# A nanobody against thiopurine S-methyltransferase

A leucine on a β-strand marks this site on a Flavobacteriaceae thiopurine S-methyltransferase, offering both a greasy side chain to pack against and a backbone to pair with. All structures and binding outcomes here are computational estimates, and none has been measured.

Target sequence: MFDKEFWEKKYANSEAQWNAGSITTPIQQYIDQLTKKDLAILVPGIGHGHELMYLYENDFTNISGLDFTIVGALEAYGLMNNFPYGDVILEDFFEHEGQYDLIIEQTFFCSLPINKRSDYVEKMHDLLKPGGKLVGVLFDCYFNQETPPFGGNKEEYLELFKEKFNIQVLETAHNSIKPRAGRELFFIINKQHD

Starting nanobody: QWQLVESGGGLVQAGGSLRLSCTASGFTFRILFTGWYRQTAGNEREWVAFITIEGEAVYADSVKGRFTISRDNAKNTVYLQMNSLKPEDTAVYYCATRVLGPDGRVSQELYWGQGTPVTVSS

A model of the two together, with the target as the first chain:
């Protein structure tokens, strides 16, 4: 019953959300409850820059966006919206070094080759301070294709992260817009304190 | 000392064409992309087109299909071919670039040329 109509609604709302240039609802709600504005925050794979811009607009003062390149669409967006270009680092994620309180994951994990997922886990662990958190969304579906995006399921992600991280939350996103409901997992995982 | 020098502006009748050039010299930092902006009297500068070092071109809706941005890396030059010009395209045209700083961070500010006037008569 929900297969065809559900998919059509999800794609339309995902397109409308991206076209509107907004941060996703689960990530926005997580950021909104943060009170310390000087947390060291990394946003890898910034793309069109919505997450980094949201942090900037909400007075977070210690943010870094990371990508291989800046696309022309970001430049157009950034000029219209006073984007924090000075907080953007152009570097390979796997060569990046730093120590962060919080890393925000949105659509970067799904862009990586599947054989790099173990390396992603290791790198995220290296980039987090003790007690630091990786927070984001992951697809809870398979795309069955040779090119990004790549998906997965809850059990697969538990197995991937449990060796290096304490998994605080990994659940169907409750605050997704309706067309994305059941297609996203919201997660919070942390590096143990020393 | 770095420079961005625009040329190719002038007076043209509606329906005509102009080709603007922006030549970069003296930069010690990596140029990430170069764009064209325009400013009419009493207004803020508006974006027209960008081209990345990899050749990705992006256009404002008002110029799509009429303007083409291109680059010649051997000459450190970016071009804006402006066809089917309208009186509303009358403006001072500026080229600008964003660079990668020595710390690996993108420059917050654009680096601007001096501008070249374009007048499109009806």
């Amino acid at each position: 019953m929900f297969d065809k109509e559900f998919w059509e609604k999800k794609y339309a709302n995902s397109e409308a959300q991206w076209n509107a240039g907004s941060i996703t609802t689960p990530i926005q709600q997580y950021i909104d409850q943060l009170t310390k504005k000087d947390l060291a925050i990394l946003v890898p794979g910034i793309g069109h820059g919505h997450e980094l811009m949201y942090l900037y607009e909400n007075d977070f003062t210690n943010i870094s966006g990371l990508d291989f390149t800046i696309v022309g669409a970001l430049e157009a967006y950034g000029l219209m919206n006073n984007f924090p270009y000075g907080d953007v680092i152009l570097e390979d994620f796997f060569e990046h070094e730093g120590q962060y309180d919080l890393i925000i994951e949105q659509t970067f994990f799904c862009s990586l080759p599947i054989n790099k997922r173990s390396d992603y886990v290791e790198k995220m662990h290296d980039l987090l301070k003790p007690g630091g958190k990786l927070v984001g969304v992951l697809f809870d579906c398979y795309f069955n294709q040779e090119t990004p995006p790549f998906g997965g399921n809850k059990e697969e992600y538990l197995e991937l992260f449990k060796e290096k991280f304490n998994i605080q939350v990994l659940e169907t996103a409750h605050n997704s817009i309706k067309p994305r409901a059941g297609r996203e997992l919201f997660f919070i995982i942390n590096k143990q304190h020393d | 000392q770095w420079q961005l020098v625009e040329s190719g502006g002038g007076l043209v009748q509606a329906g005509g064409s102009l080709r603007l050039s922006c030549t970069a010299s003296g930069f010690t930092f990596r140029i990430l992309f170069t764009g064209w902006y325009r400013q009419t009297a009493g207004n803020e500068r508006e974006w027209v087109a960008f081209i990345t070092i990899e050749g990705e071109a992006v256009y404002a809706d008002s110029v799509k299909g009429r303007f083409t941005i291109s680059r010649d890396n051997a000459k450190n030059t970016v071009y804006l071919q402006m066809n089917s010009l309208k009186p509303e395209d009358t403006a001072v045209y500026y080229c600008a670039t964003r660079v990668l700083g020595p710390d690996g961070r993108v420059s917050q500010e654009l680096y601007w040329g001096q501008g070249t006037p374009v007048t499109v008569s009806s």

Numbering is sequential along each chain and follows no antibody scheme. The leucine is target L90, and the binder's CDR3 runs alongside its strand, while CDR2 and framework residues cover the neighbouring surface around target L79. Each candidate carries substitutions in the parent, the best binder so far.

## CDR3 along the target strand

The first candidate combines V58->A, at a CDR2 valine touching target G72, with V106->R. Binder V106 pairs its backbone with target V88 and sits among target I70, Y85 and L90. Predicted affinity is much lower than the parent's, and no reliable pose emerges. A charge in that hydrophobic cluster is a plausible cause, though neither substitution is tested alone.

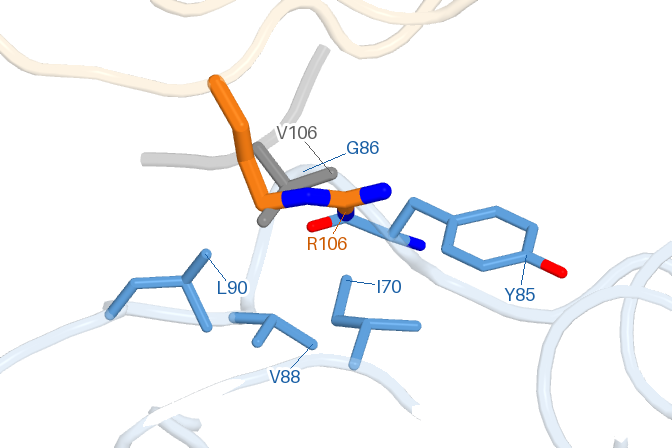
V106->R overlaid on the parent's pose near target Y85, V88 and L90, with the old side chain gray, the new one orange and target residues blue. Only one of the repeated predictions is pictured each time, with dashes for its possible hydrogen bonds; the discussion ignores those that don't recur across predictions.

Next come R105->H and Q108->Y. Binder R105 hydrogen-bonds to target S64 and the D87 backbone, and binder Q108 to the backbone of target F83, Y85 and G86. The target is expected to find this a far looser partner. The binder cannot be placed with confidence, perhaps because rings cannot reproduce the bonds of these flexible side chains.

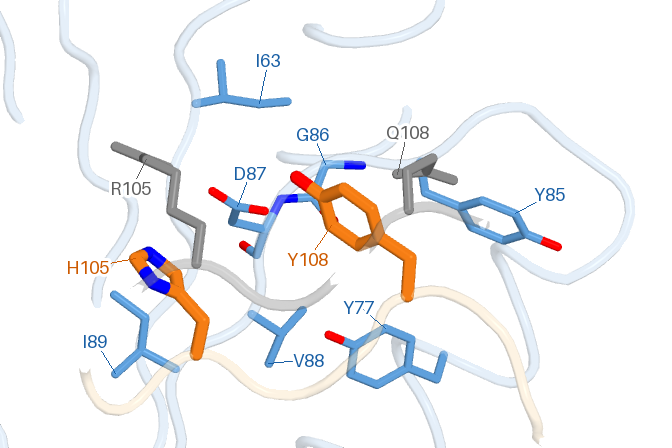
R105->H and Q108->Y beside target Y85, G86 and D87.

F29->S changes a CDR1 residue with no steady contact, and comes with L100->R and V106->R, which replace two side chains resting on target L90. Together they badly hurt modelled binding, leaving no dependable pose. The likely problem is two charges crowding a nonpolar patch.

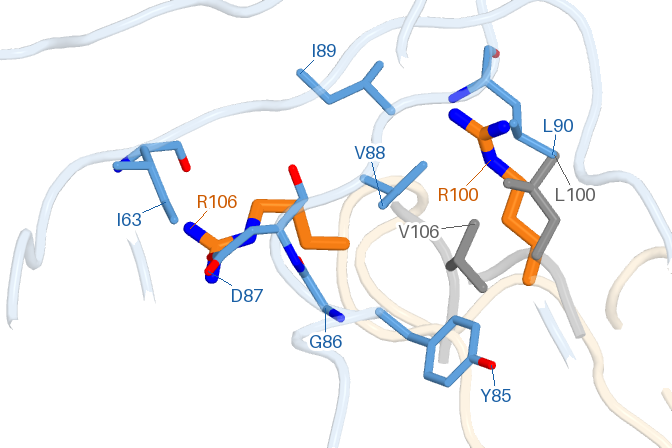
L100->R and V106->R overlaid on the parent's pose near target Y85, V88 and L90.

G104->R adds a side chain to a glycine whose backbone pairs with target L90. The predicted interaction is favoured, and this candidate becomes the parent. Binder R104 keeps the pairing, adds a hydrogen bond to the same target backbone and forms a salt bridge with target E91, which probably helps secure the strand. Elsewhere, binder E54 gains a salt bridge with target K4, and binder W112 meets target M80.

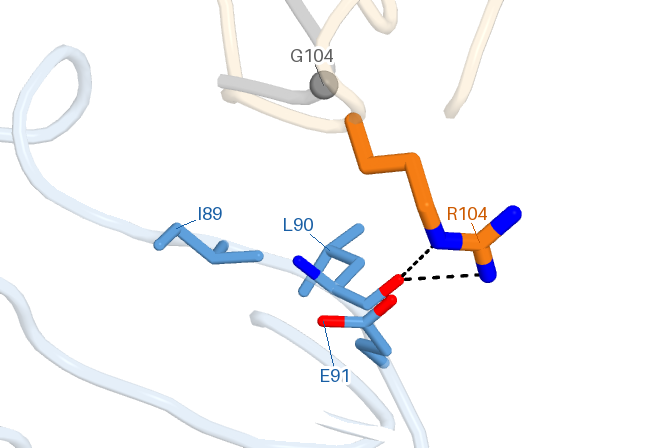
G104->R beside target I89, L90 and E91, with the earlier binder overlaid on the candidate's pose.

## CDR1, CDR2 and the surface around target L79

L32->F, E54->Y and R105->M arrive together. Binder L32 rests on target L90, E54 pairs with target K4, and R105 bonds to target S64 and D87. There is reason to expect much weaker binding, and the pose is uncertain. Lost polar bonds or extra bulk at position 32 could be responsible.

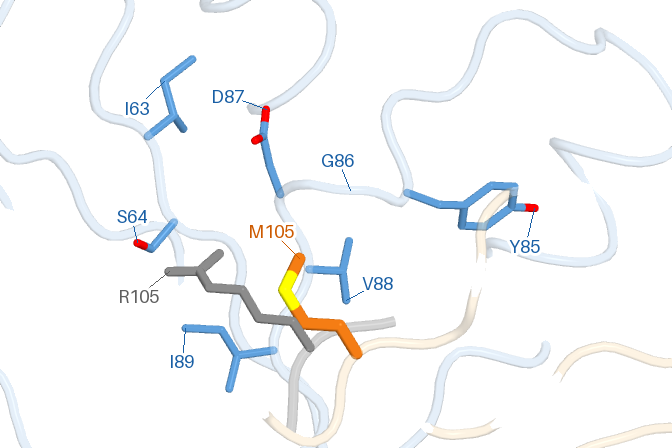
R105->M near target S64, D87 and I89.

Another candidate carries F33->V, E54->D and V58->N. In this parent, binder F33 lies against target I70, L74 and L79, E54 sits by target K4 and the like-charged E8, and V58 touches target A12. The binder's computed hold is stronger, so all three carry forward. V33 retains target L74 and L79, D54 keeps both charged neighbours, and N58 grazes target E75. Smaller side chains may seat better, but several contacts disappear, and those remaining do not explain the gain.

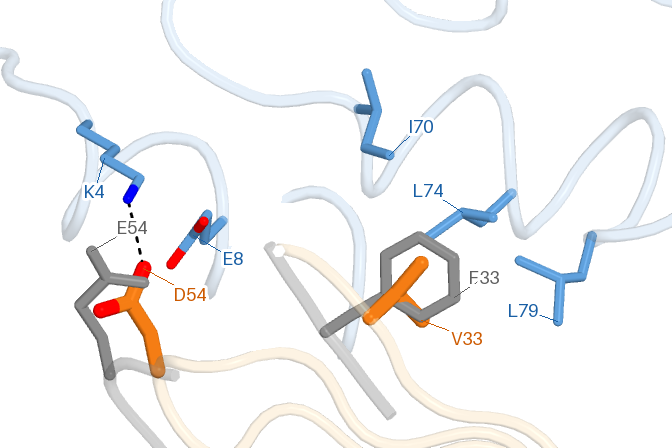
F33->V and E54->D with target K4, E8, I70, L74 and L79.

L32->I, A96->G and Q108->W alter residues that respectively lean on target L90, brush target L79 and bond to the backbone of target Y85 and G86. Predicted affinity falls far below the parent's. Binder I32 makes only glancing contact, G96 has no steady partner, and W108 trades the hydrogen bonds for packing against target P84. Any of these losses could matter.

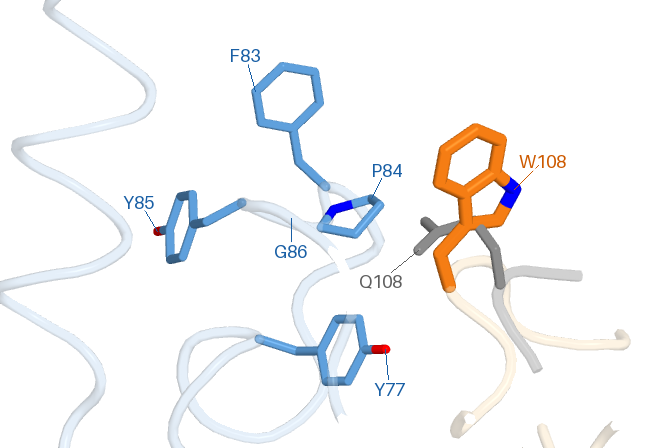
Q108->W near target P84, Y85 and G86.

R98->F replaces a CDR3 arginine that bonds to the backbone of target L79 and lies against target Y85. The modelled result is a far looser partner. The phenyl ring touches both residues, but the pose shifts and binder Y37 loses target L79. Packing apparently cannot replace the hydrogen bond.

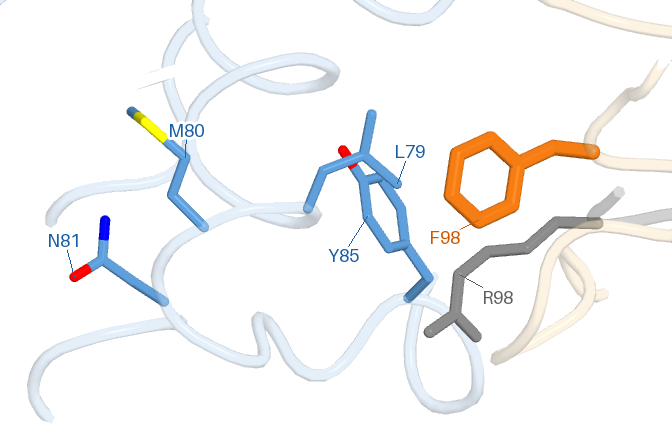
R98->F beside target L79, M80, N81 and Y85.

R30->P changes a CDR1 residue without a steady partner, while F50->W enlarges a CDR2 ring resting on target L74. The pair helps predicted binding, and both enter the parent. Binder W50 spans target L74, E75 and L79, whereas P30 still makes no lasting contact. The broader indole is the natural explanation, although proline could contribute by stiffening CDR1.

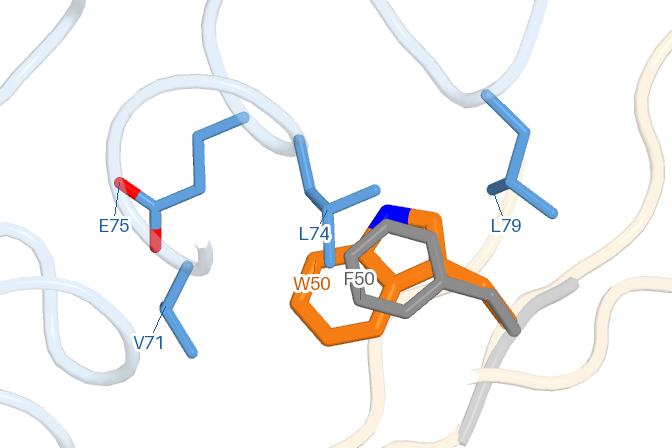
F50->W against target V71, L74, E75 and L79.

V33->L, R98->Y and L100->T follow. Binder V33 touches target L74 and L79, L100 touches target L90, and R98 now bonds to target N81 and the backbone of target L79 and M80. The computed interaction is strongly disfavoured, with no trustworthy pose. Losing the arginine may suffice, as R98->F suggests, but the other substitutions could add to the damage.

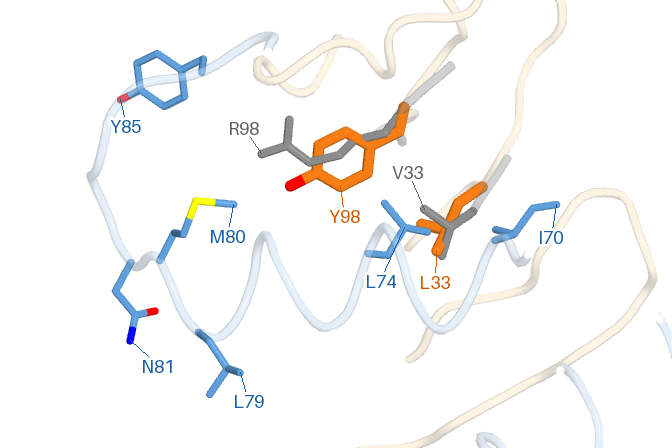
R98->Y and V33->L near target L74, L79, N81 and Y85.

## The CDR3 arginines and the surrounding rim

R104->N and R105->K change adjacent residues along the strand. Binder R104 engages target L90 and E91, while R105 now bonds to the backbone of target G86 and lies against target I89. Binding is expected to be much weaker. N104 keeps the backbone pairing and bonds to target E91, and K105 forms a salt bridge with target D87. However, the pose shifts and binder R98's hydrogen bonds rearrange, so the new contacts seem to come at the expense of the wider fit.

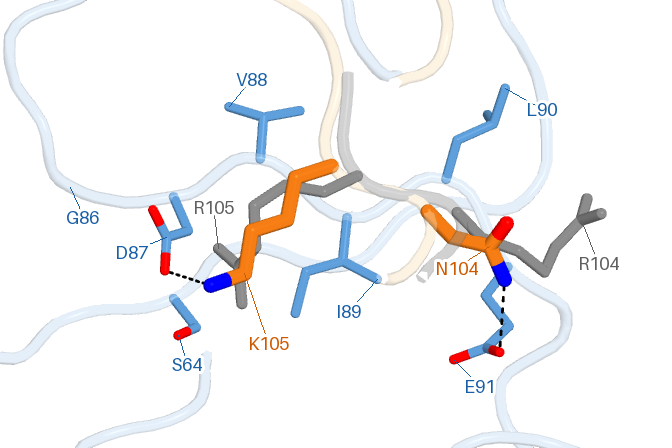
R104->N and R105->K alongside target G86, D87, L90 and E91.

R104->W replaces the arginine at target L90 and E91, and S107->A trims a serine that skims target Y85 and G86. The predicted hold is far weaker, and no convincing pose results. A bulky indole may suit this polar strand edge poorly, though the serine's share is unresolved.

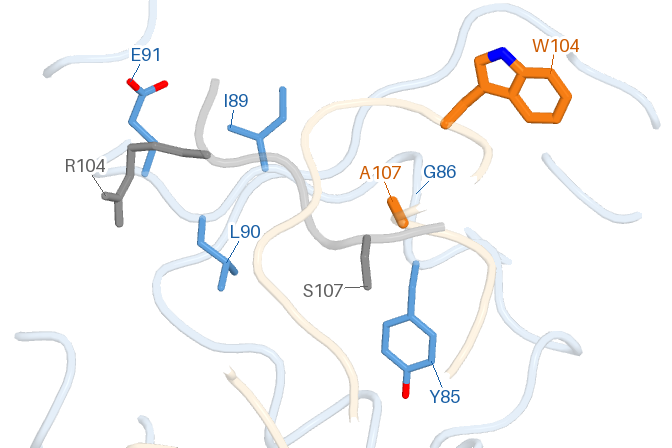
R104->W and S107->A overlaid on the parent's pose near target Y85, G86, L90 and E91.

R98->T shortens the side chain that reaches the target loop from L79 to N81. Modelled affinity is much lower. Binder T98 makes no steady contact, the pose moves, and binder V106 loses target Y85. Taken with the aromatic replacements, this suggests that the position needs both arginine's reach and its hydrogen-bond donors.

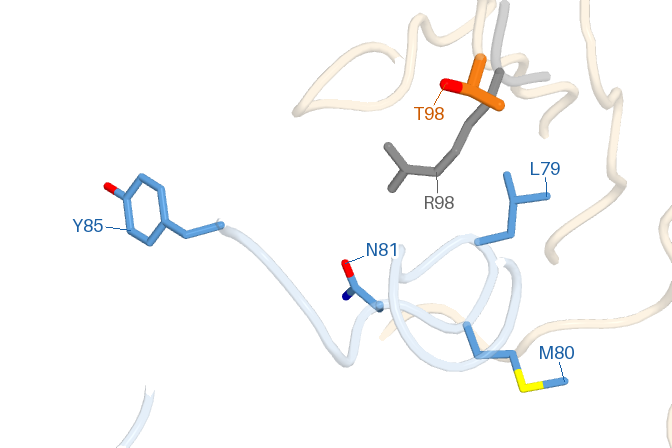
R98->T with target L79, M80, N81 and Y85.

V33->Y and V106->R replace valines lying against target L74 and L79 and against target Y85, V88 and L90, respectively. They come with G101->E, at a glycine with no steady contact. The target is predicted to find this a much looser partner, and the placement is unreliable. Every candidate with R106 fares this way, which suggests a poor home for charge, although that substitution never appears alone.

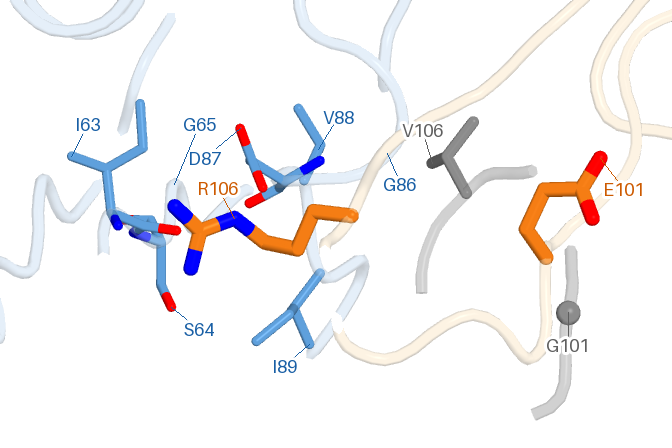
V106->R and G101->E overlaid on the parent's pose near target S64, D87, V88 and I89.

N58->H changes a CDR2 residue that only brushes target E75. It hurts computed binding severely. The histidine makes light contact with target V71 and E75, but the pose shifts and binder V33 and Y37 both lose target L79. A ring at this rim may tip the binder away from its hydrophobic contacts.

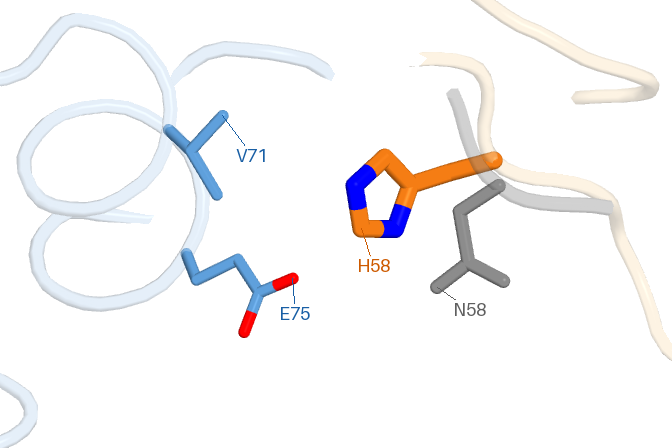
N58->H near target V71 and E75.

R105->Q puts a neutral amide in place of the arginine at target G86 and I89. The predicted interaction is strongly disfavoured. Binder Q105 merely rests on target D87, and binder R98 loses its bonds to target M80 and N81. Arginine's length and hydrogen bonding may help position all of CDR3, which would also fit the candidates carrying histidine, methionine or lysine here.

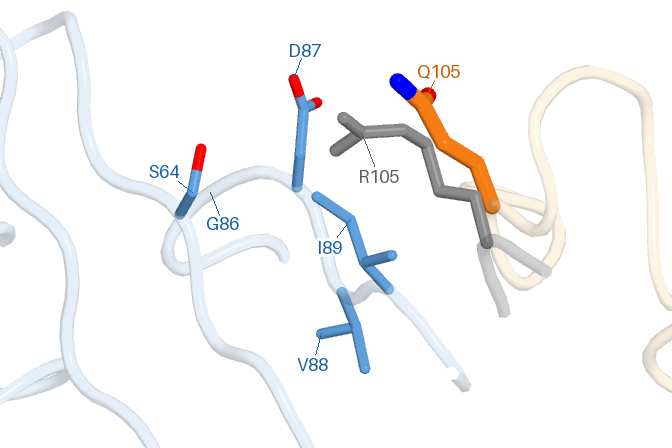
R105->Q beside target G86, D87 and I89.

## What the site asks of a binder

The best design carries R30->P, F33->V, F50->W, E54->D, V58->N and G104->R. It is predicted to bind far better than the starting nanobody, with a confidently modelled interface.

Final sequence: QWQLVESGGGLVQAGGSLRLSCTASGFTFPILVTGWYRQTAGNEREWVAWITIDGEANYADSVKGRFTISRDNAKNTVYLQMNSLKPEDTAVYYCATRVLGPDRRVSQELYWGQGTPVTVSS

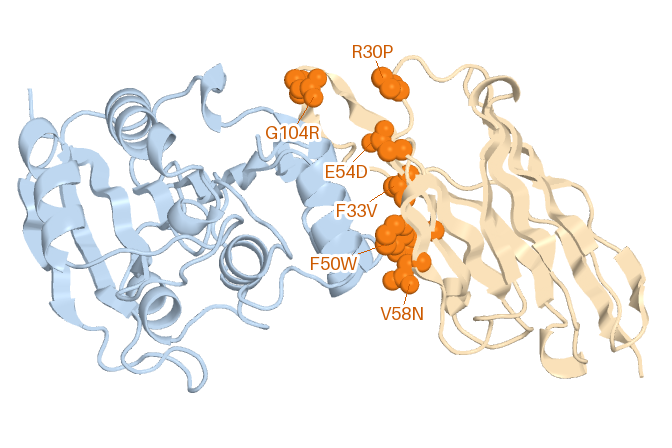
The final complex, with the target pale blue, the binder pale orange and side chains that differ from the start shown as orange spheres.

The predictions favour a CDR3 that pairs its backbone with target V88 and L90, with aliphatic binder residues L32, L100 and V106 gathered around that leucine. They also favour arginine at binder positions 98, 104 and 105, each supported by a single substitution and each hydrogen-bonding to target backbone.

Over target L74, L79 and M80, the preferred binder surface is hydrophobic, formed by a small V33 and a broad W50 together with Y37, L110 and W112. The best design also keeps an acid at binder position 54 facing target K4, and Q108 bonded to target G86, though neither is tested alone.

The predictions argue against replacing those arginines, putting histidine at binder position 58 or, less certainly, bringing charge into positions 100 and 106. A new salt bridge is not enough in itself, since those to target D87 appear only in shifted poses with much weaker predicted binding.